# Mutating a minibinder against a T2-like ribonuclease

The target was a ribonuclease T2-like protein from the fabid plants, possibly a single domain of it. Its binding site combined a beta-strand edge with neighboring helices and loops rich in hydrophobic side chains.

Target sequence: MIVTLNGVVLQCASFDFYYFVLTWPQSLCNLNPYERSCCNPKTDKKPTDFIIHGLWPNFNNGSFPTYCDPRSPFDKNQVSDFIGSMEKYWPSMSCPSNDGRKFWSHEWMKHGICSESLLNQRNYFLTTLNLRMEVNILSAFERAGN

Starting minibinder, 73 residues: MKKIELFIVVIKNGKIKVFDAEFDPSKDPDKVKIKIIREVFSEDEDDFDEDDLIKQLNERFRDAYRTGDLQIF

This is the structural model for those sequences.
Amino acid sequence: MIVTLNGVVLQCASFDFYYFVLTWPQSLCNLNPYERSCCNPKTDKKPTDFIIHGLWPNFNNGSFPTYCDPRSPFDKNQVSDFIGSMEKYWPSMSCPSNDGRKFWSHEWMKHGICSESLLNQRNYFLTTLNLRMEVNILSAFERAGN
Amino acid sequence: MKKIELFIVVIKNGKIKVFDAEFDPSKDPDKVKIKIIREVFSEDEDDFDEDDLIKQLNERFRDAYRTGDLQIF
Repeated sequence: MIVTLNGVVLQCASFDFYYFVLTWPQSLCNLNPYERSCCNPKTDKKPTDFIIHGLWPNFNNGSFPTYCDPRSPFDKNQVSDFIGSMEKYWPSMSCPSNDGRKFWSHEWMKHGICSESLLNQRNYFLTTLNLRMEVNILSAFERAGN
Repeated sequence: MKKIELFIVVIKNGKIKVFDAEFDPSKDPDKVKIKIIREVFSEDEDDFDEDDLIKQLNERFRDAYRTGDLQIF
């Protein structure tokens, strides 16, 4: 079967849908009983709402792609002009306190790279930040409804 | 409490479905389940089989826990 690389058949070749995953800031600290602590990001600002974990390509059959292109590494310059938004909405809570670049590199190299034909590295991060802003609207509505 | 609170957005065919969920990691990794607390938002229902989606969410997130994707190290 011949699959072209234009935009017409990309879903057949790459993935079927995304999970966009957010967590409450302190929740992830409880995943490892031997390392039950979080550290605040280097930005001095403690997150007070759901933060981005990742945007993950998946197949309809329950499987998912990972590490799809080792020749496309994370490049911090792709996000440098919106680094403040990355630090605010996609912080790393790991210890010691850090600037999040290793976390973003992991999310790109394992997950985001598997949809790079749809979202290049820059657009992967921008789209994920835009999705986070949509979540702010939905979250505020739910809190007001309580 | 030691529960992991999740906000899961499923993006498929230009449609979205949003769940407020929790995850209790305190037990056997093979028995960890995502508990859907409520559906927060849903576009047209025709694009989703909800029972199948919940099953796939549980399988995906159990695997993510087992392989370290949920751990931020």

The binder's first strand paired with the target's backbone from Tyr18 to Trp24, while its helix lay against target Tyr19, Trp56 and Phe64. All structures and binding changes here were computed, not measured in the lab. Each mutant was made from the best design so far, called the parent sequence.

## L6Q

Binder Leu6, on the pairing strand, rested against target Thr23. The L6Q mutant was predicted to keep roughly the affinity of the parent sequence and was not adopted. Glutamine also touched Thr23, suggesting that this small polar neighbor did not require a hydrophobic partner.

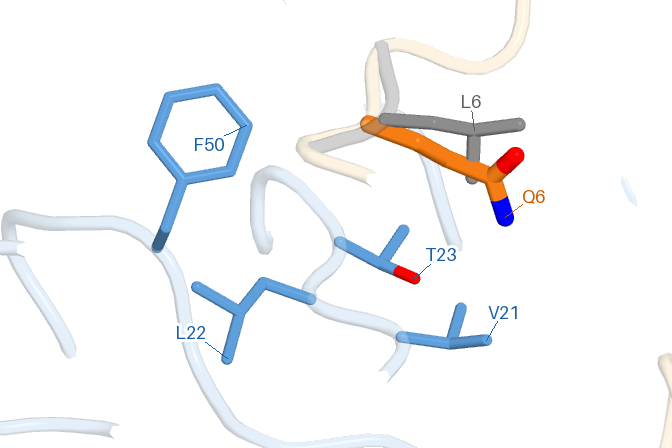
L6Q, with the old side chain gray, the new one orange, and target Val21, Leu22, Thr23 and Phe50 blue. Throughout, dashed lines are the polar contacts of just the one model drawn; the text follows the consensus of the predictions, so the two can differ.

## R60K

Arg60, in the binder's helix, contacted target Tyr19, Trp56 and Phe64 and hydrogen-bonded to Asn58. The mutant showed far poorer predicted binding. Lysine kept only Trp56 and Phe64, and the binder shifted. Charge alone was apparently insufficient: arginine's flat guanidinium group can lie against aromatic rings while donating hydrogen bonds.

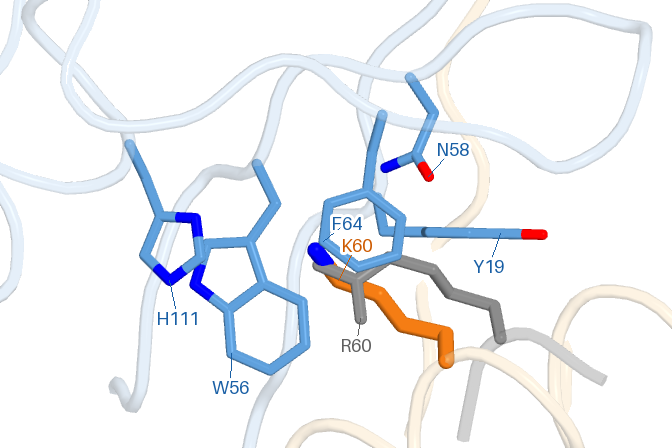
R60K among target Tyr19, Trp56, Asn58 and Phe64.

## E5D

Binder Glu5 made backbone hydrogen bonds to target Trp24 and Ser27. What E5D did was boost predicted binding, and it was carried forward. Aspartate kept the Trp24 bond, lost Ser27 and touched target Phe50. Elsewhere, binder Arg60 gained a hydrogen bond to target His111. The shorter side chain may have let the whole interface settle differently.

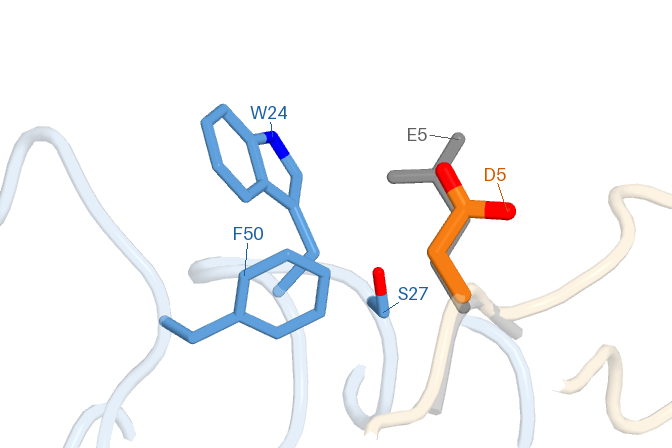
E5D beside target Trp24, Ser27 and Phe50.

## F7Y

Binder Phe7 paired with the backbone of target Leu22 and nestled among Leu22, Phe50 and Val135. Modelled binding after F7Y was on par with the parent sequence, which stayed in place. Tyrosine made the same contacts, so its hydroxyl seemed to be tolerated without adding anything.

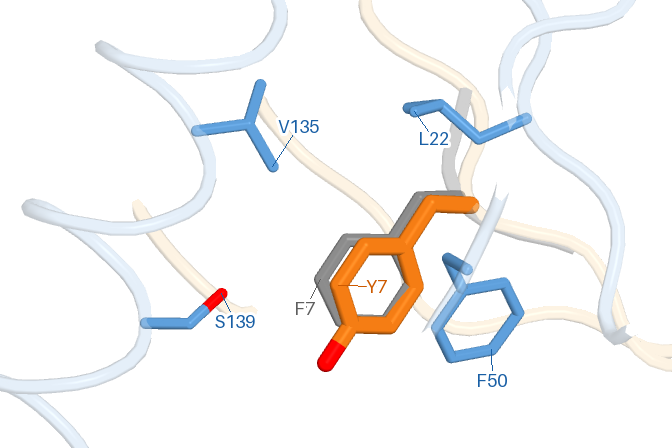
F7Y among target Leu22, Phe50 and Val135.

## I11L

Binder Ile11 shared backbone hydrogen bonding with target Tyr18 and leaned on Tyr18 and Leu131. When the binder took on I11L, the predicted result was a loss of binding. Leucine retained those contacts, so they did not explain the drop. Isoleucine branches at its beta carbon, which generally favors strands and may have mattered here.

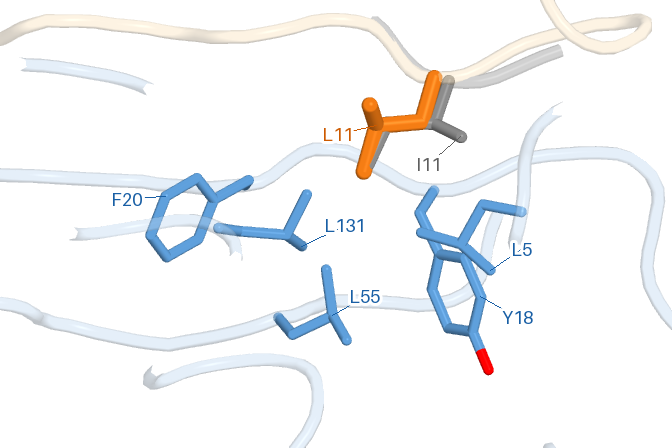
I11L near target Leu5, Tyr18 and Leu131.

## K12S

Binder Lys12 lay against target Phe17 and hydrogen-bonded to Asn60. The K12S mutant was predicted to lose much of its affinity. Serine found no lasting partner, and binder Ile11 lost its packing against target Tyr18. Serine was probably too short to stand in for lysine's long stem and amine tip.

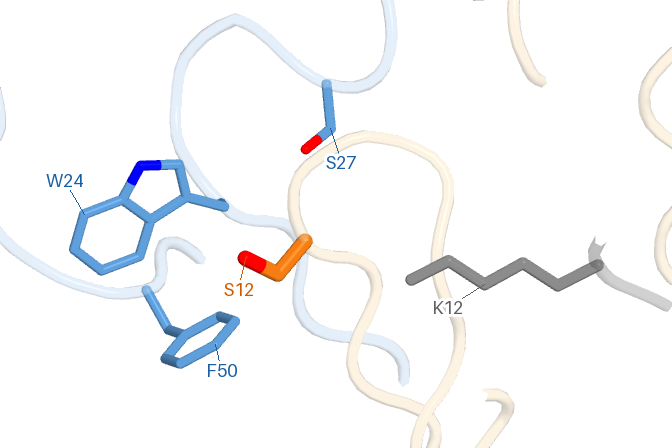
K12S, with the old binder overlaid on the new pose, and target Trp24, Ser27 and Phe50.

## F23A

Phe23, on the binder's second strand, touched target Leu31. The mutant showed poorer computed binding. Alanine made no consistent target contact, and binder Phe73 also lost contacts with target Cys29 and Ser92. Removing the ring likely took away hydrophobic support around Leu31.

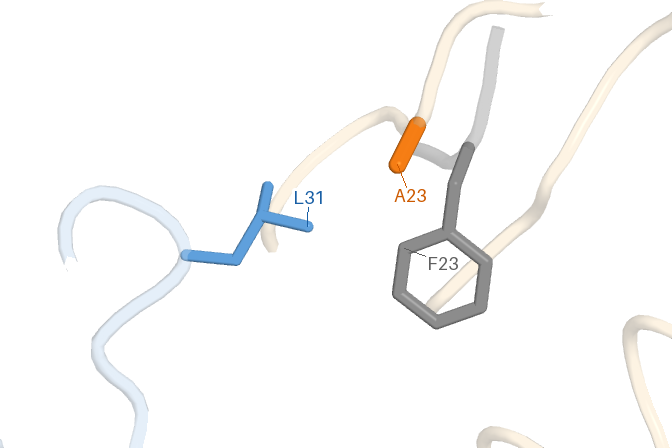
F23A beside target Leu31.

## K2R

Lys2, in a binder loop, only grazed target Asn30. K2R basically left predicted binding as it was and was not kept. Arginine made equally faint contact, consistent with a peripheral position where either positive side chain would serve.

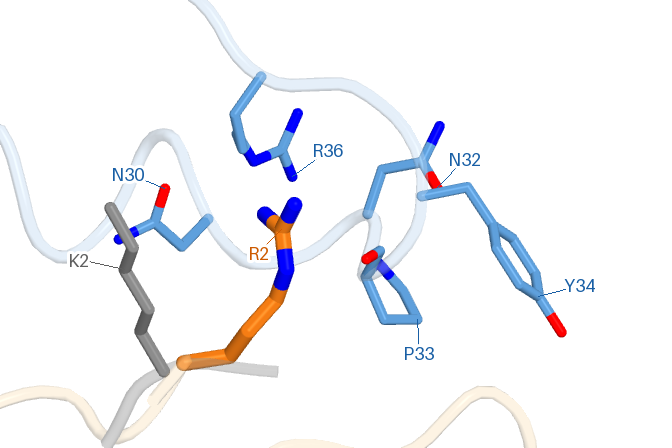
K2R near target Asn30, Asn32 and Pro33.

## V18Y

Val18, on the binder's second strand, just reached target Leu138. Predicted binding after V18Y was worse than that of the parent sequence. Tyrosine sat more fully against Leu138, but binder Val40 lost target Glu142 and binder Leu53 lost target Tyr19. The bulky ring may have gained its contact at the expense of the wider fit.

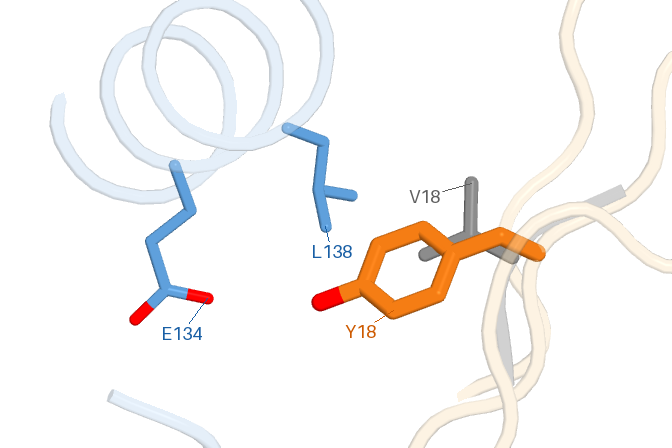
V18Y beside target Glu134 and Leu138.

## K12W

This mutation put tryptophan in place of binder Lys12, the partner of target Phe17 and Asn60. The computed result was a large loss of binding. The binder repositioned, with Trp12 against target Trp24 and Phe50 and binder Asp5 paired with target Tyr18. Together with K12S, this suggested that lysine's slender reach and polar tip helped align the strand.

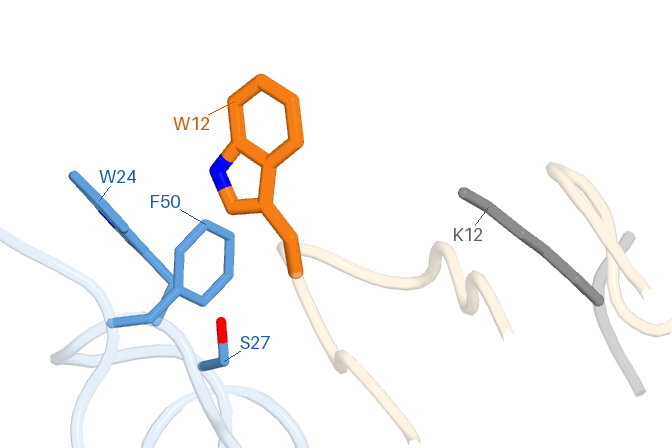
K12W, with the old binder overlaid on the new pose, and target Trp24, Ser27 and Phe50.

## D69L

Binder loop residue Asp69 hydrogen-bonded to target His106 and His111 and formed a salt bridge with Lys110, though it sat near the similarly charged Glu107. The D69L mutant was predicted to lose affinity sharply. It could not be placed reliably on the target, leaving its contacts unknown. Losing the polar bonds presumably outweighed any relief from repulsion.

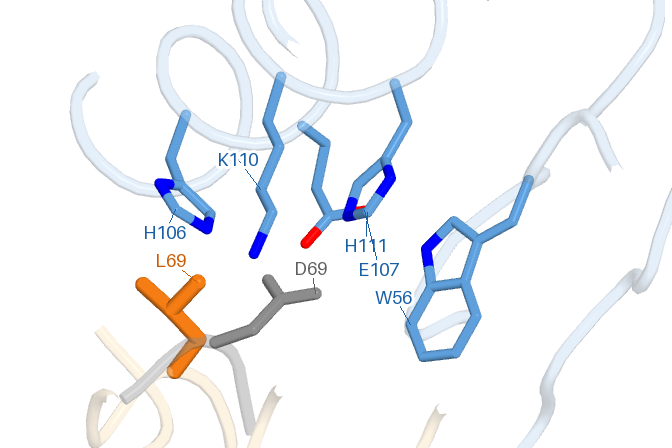
D69L with target His106, Glu107, Lys110 and His111.

## I8L

Ile8, midway along the binder's pairing strand, brushed target Tyr19 and Phe20. The mutant showed much poorer modelled binding. Leucine only skimmed Phe20, the binder moved, and its Leu6 lost target Thr23. Despite touching so little, isoleucine may have helped hold the strand in shape.

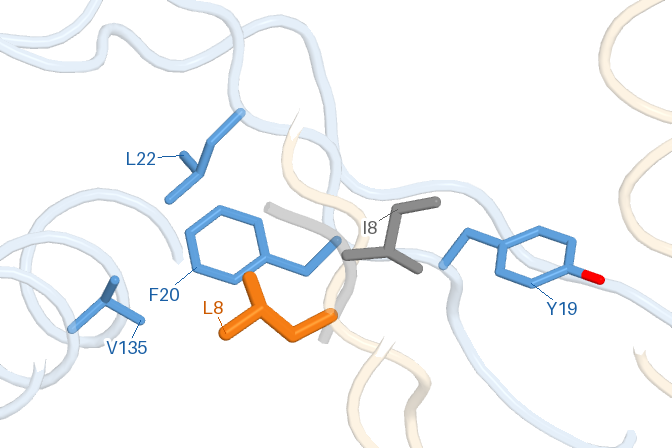
I8L near target Tyr19, Phe20 and Leu22.

## I72M

Ile72, in the binder's tail, contacted target Phe103 and His106. I72M left computed binding essentially unchanged, and the parent sequence stood. Methionine kept His106 but lost Phe103, hinting that the latter contact contributed little.

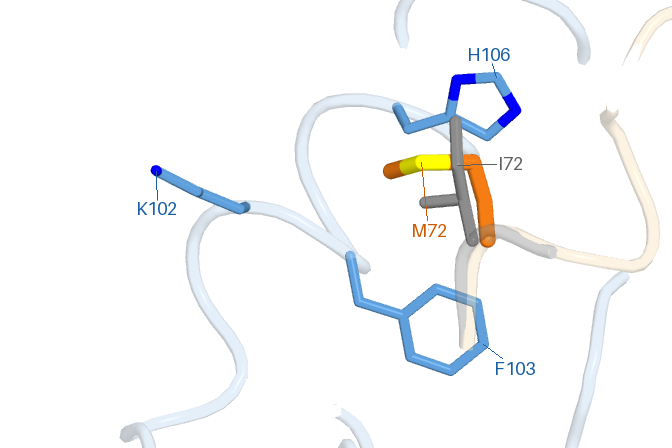
I72M beside target Lys102, Phe103 and His106.

## I8Y

Here tyrosine replaced binder Ile8, with its light touch on target Tyr19 and Phe20. Predicted binding was far worse than that of the parent sequence. Tyrosine reached target Phe20, Leu131 and Val135 and hydrogen-bonded to Leu131's backbone, but the binder shifted and lost its pairing with target Leu22 and Trp24. As with leucine, giving up a beta-branched residue may have unsettled the strand.

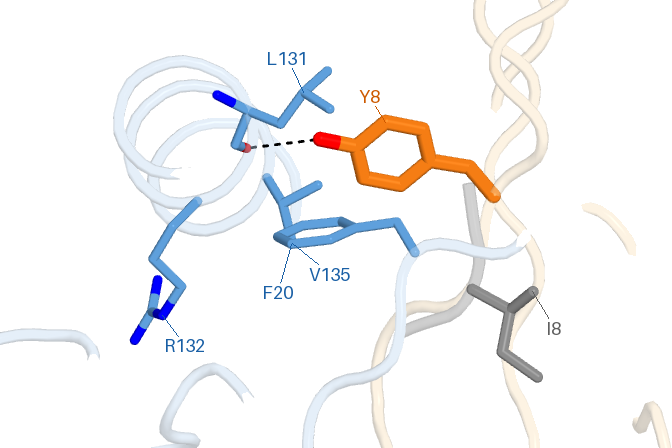
I8Y, with the old binder overlaid on the new pose, and target Phe20, Leu131 and Val135.

## V40G

Val40, on the binder's third strand, rested against target Glu142. Taking on V40G brought a predicted loss of binding. Glycine hardly reached Glu142, and the bond from binder Arg60 to target His111 disappeared. Glycine probably both removed packing and loosened the strand.

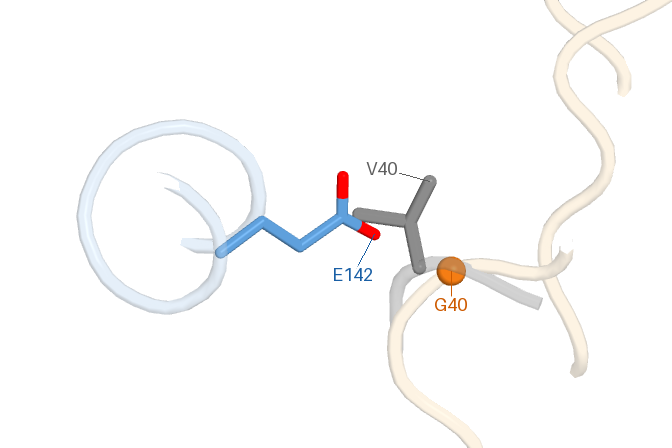
V40G beside target Glu142.

## F7I

Isoleucine replaced binder Phe7, which sat among target Leu22, Phe50 and Val135. The F7I mutant was predicted to gain affinity and was kept. Those contacts and the backbone bond to Leu22 all persisted, offering no direct explanation. Since phenylalanine and tyrosine had fared alike, a smaller, beta-branched side chain may simply have suited this strand better than a ring.

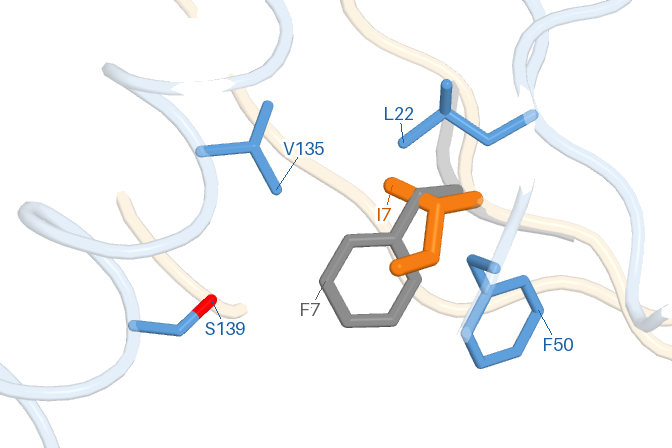
F7I among target Leu22, Phe50 and Val135.

## The resulting design

The best design was E5D+F7I, with a confidently modelled interface and better predicted binding than the start.

Final sequence: MKKIDLIIVVIKNGKIKVFDAEFDPSKDPDKVKIKIIREVFSEDEDDFDEDDLIKQLNERFRDAYRTGDLQIF

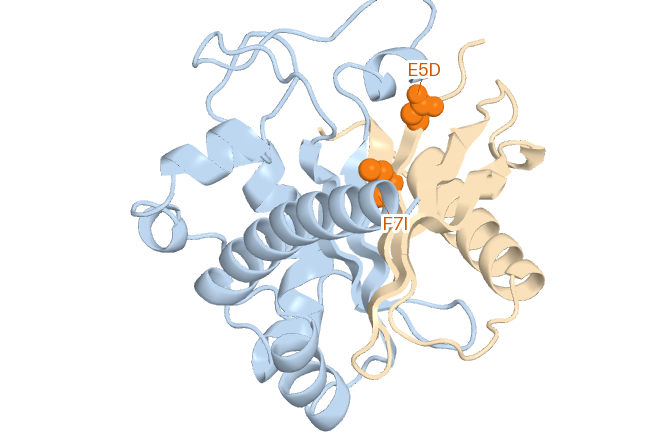
The final complex, with the target pale blue, the binder pale orange and the E5D+F7I side chains as orange spheres.

## What this target wants from a binder

The predictions favored a strand whose positions 5, 7, 9 and 11 paired with target Trp24, Leu22, Phe20 and Tyr18. Along that binder strand, they preferred aspartate to glutamate at 5, isoleucine at 7, 8 and 11, and lysine at 12 to reach target Phe17 and Asn60.

Elsewhere, they favored binder Arg60 against the target's aromatic patch and Asn58, binder Asp69 facing target Lys110 and its neighboring histidines, and hydrophobic support from binder Phe23 and Val40. Binder positions 2, 6 and 72 tolerated the mutations tried.

By these predictions, the changes to avoid were trimming supporting side chains, replacing the polar anchors, and adding large rings at binder positions 8, 12 or 18. Even conservative swaps, isoleucine to leucine or arginine to lysine, were computed to weaken binding at the heart of the interface.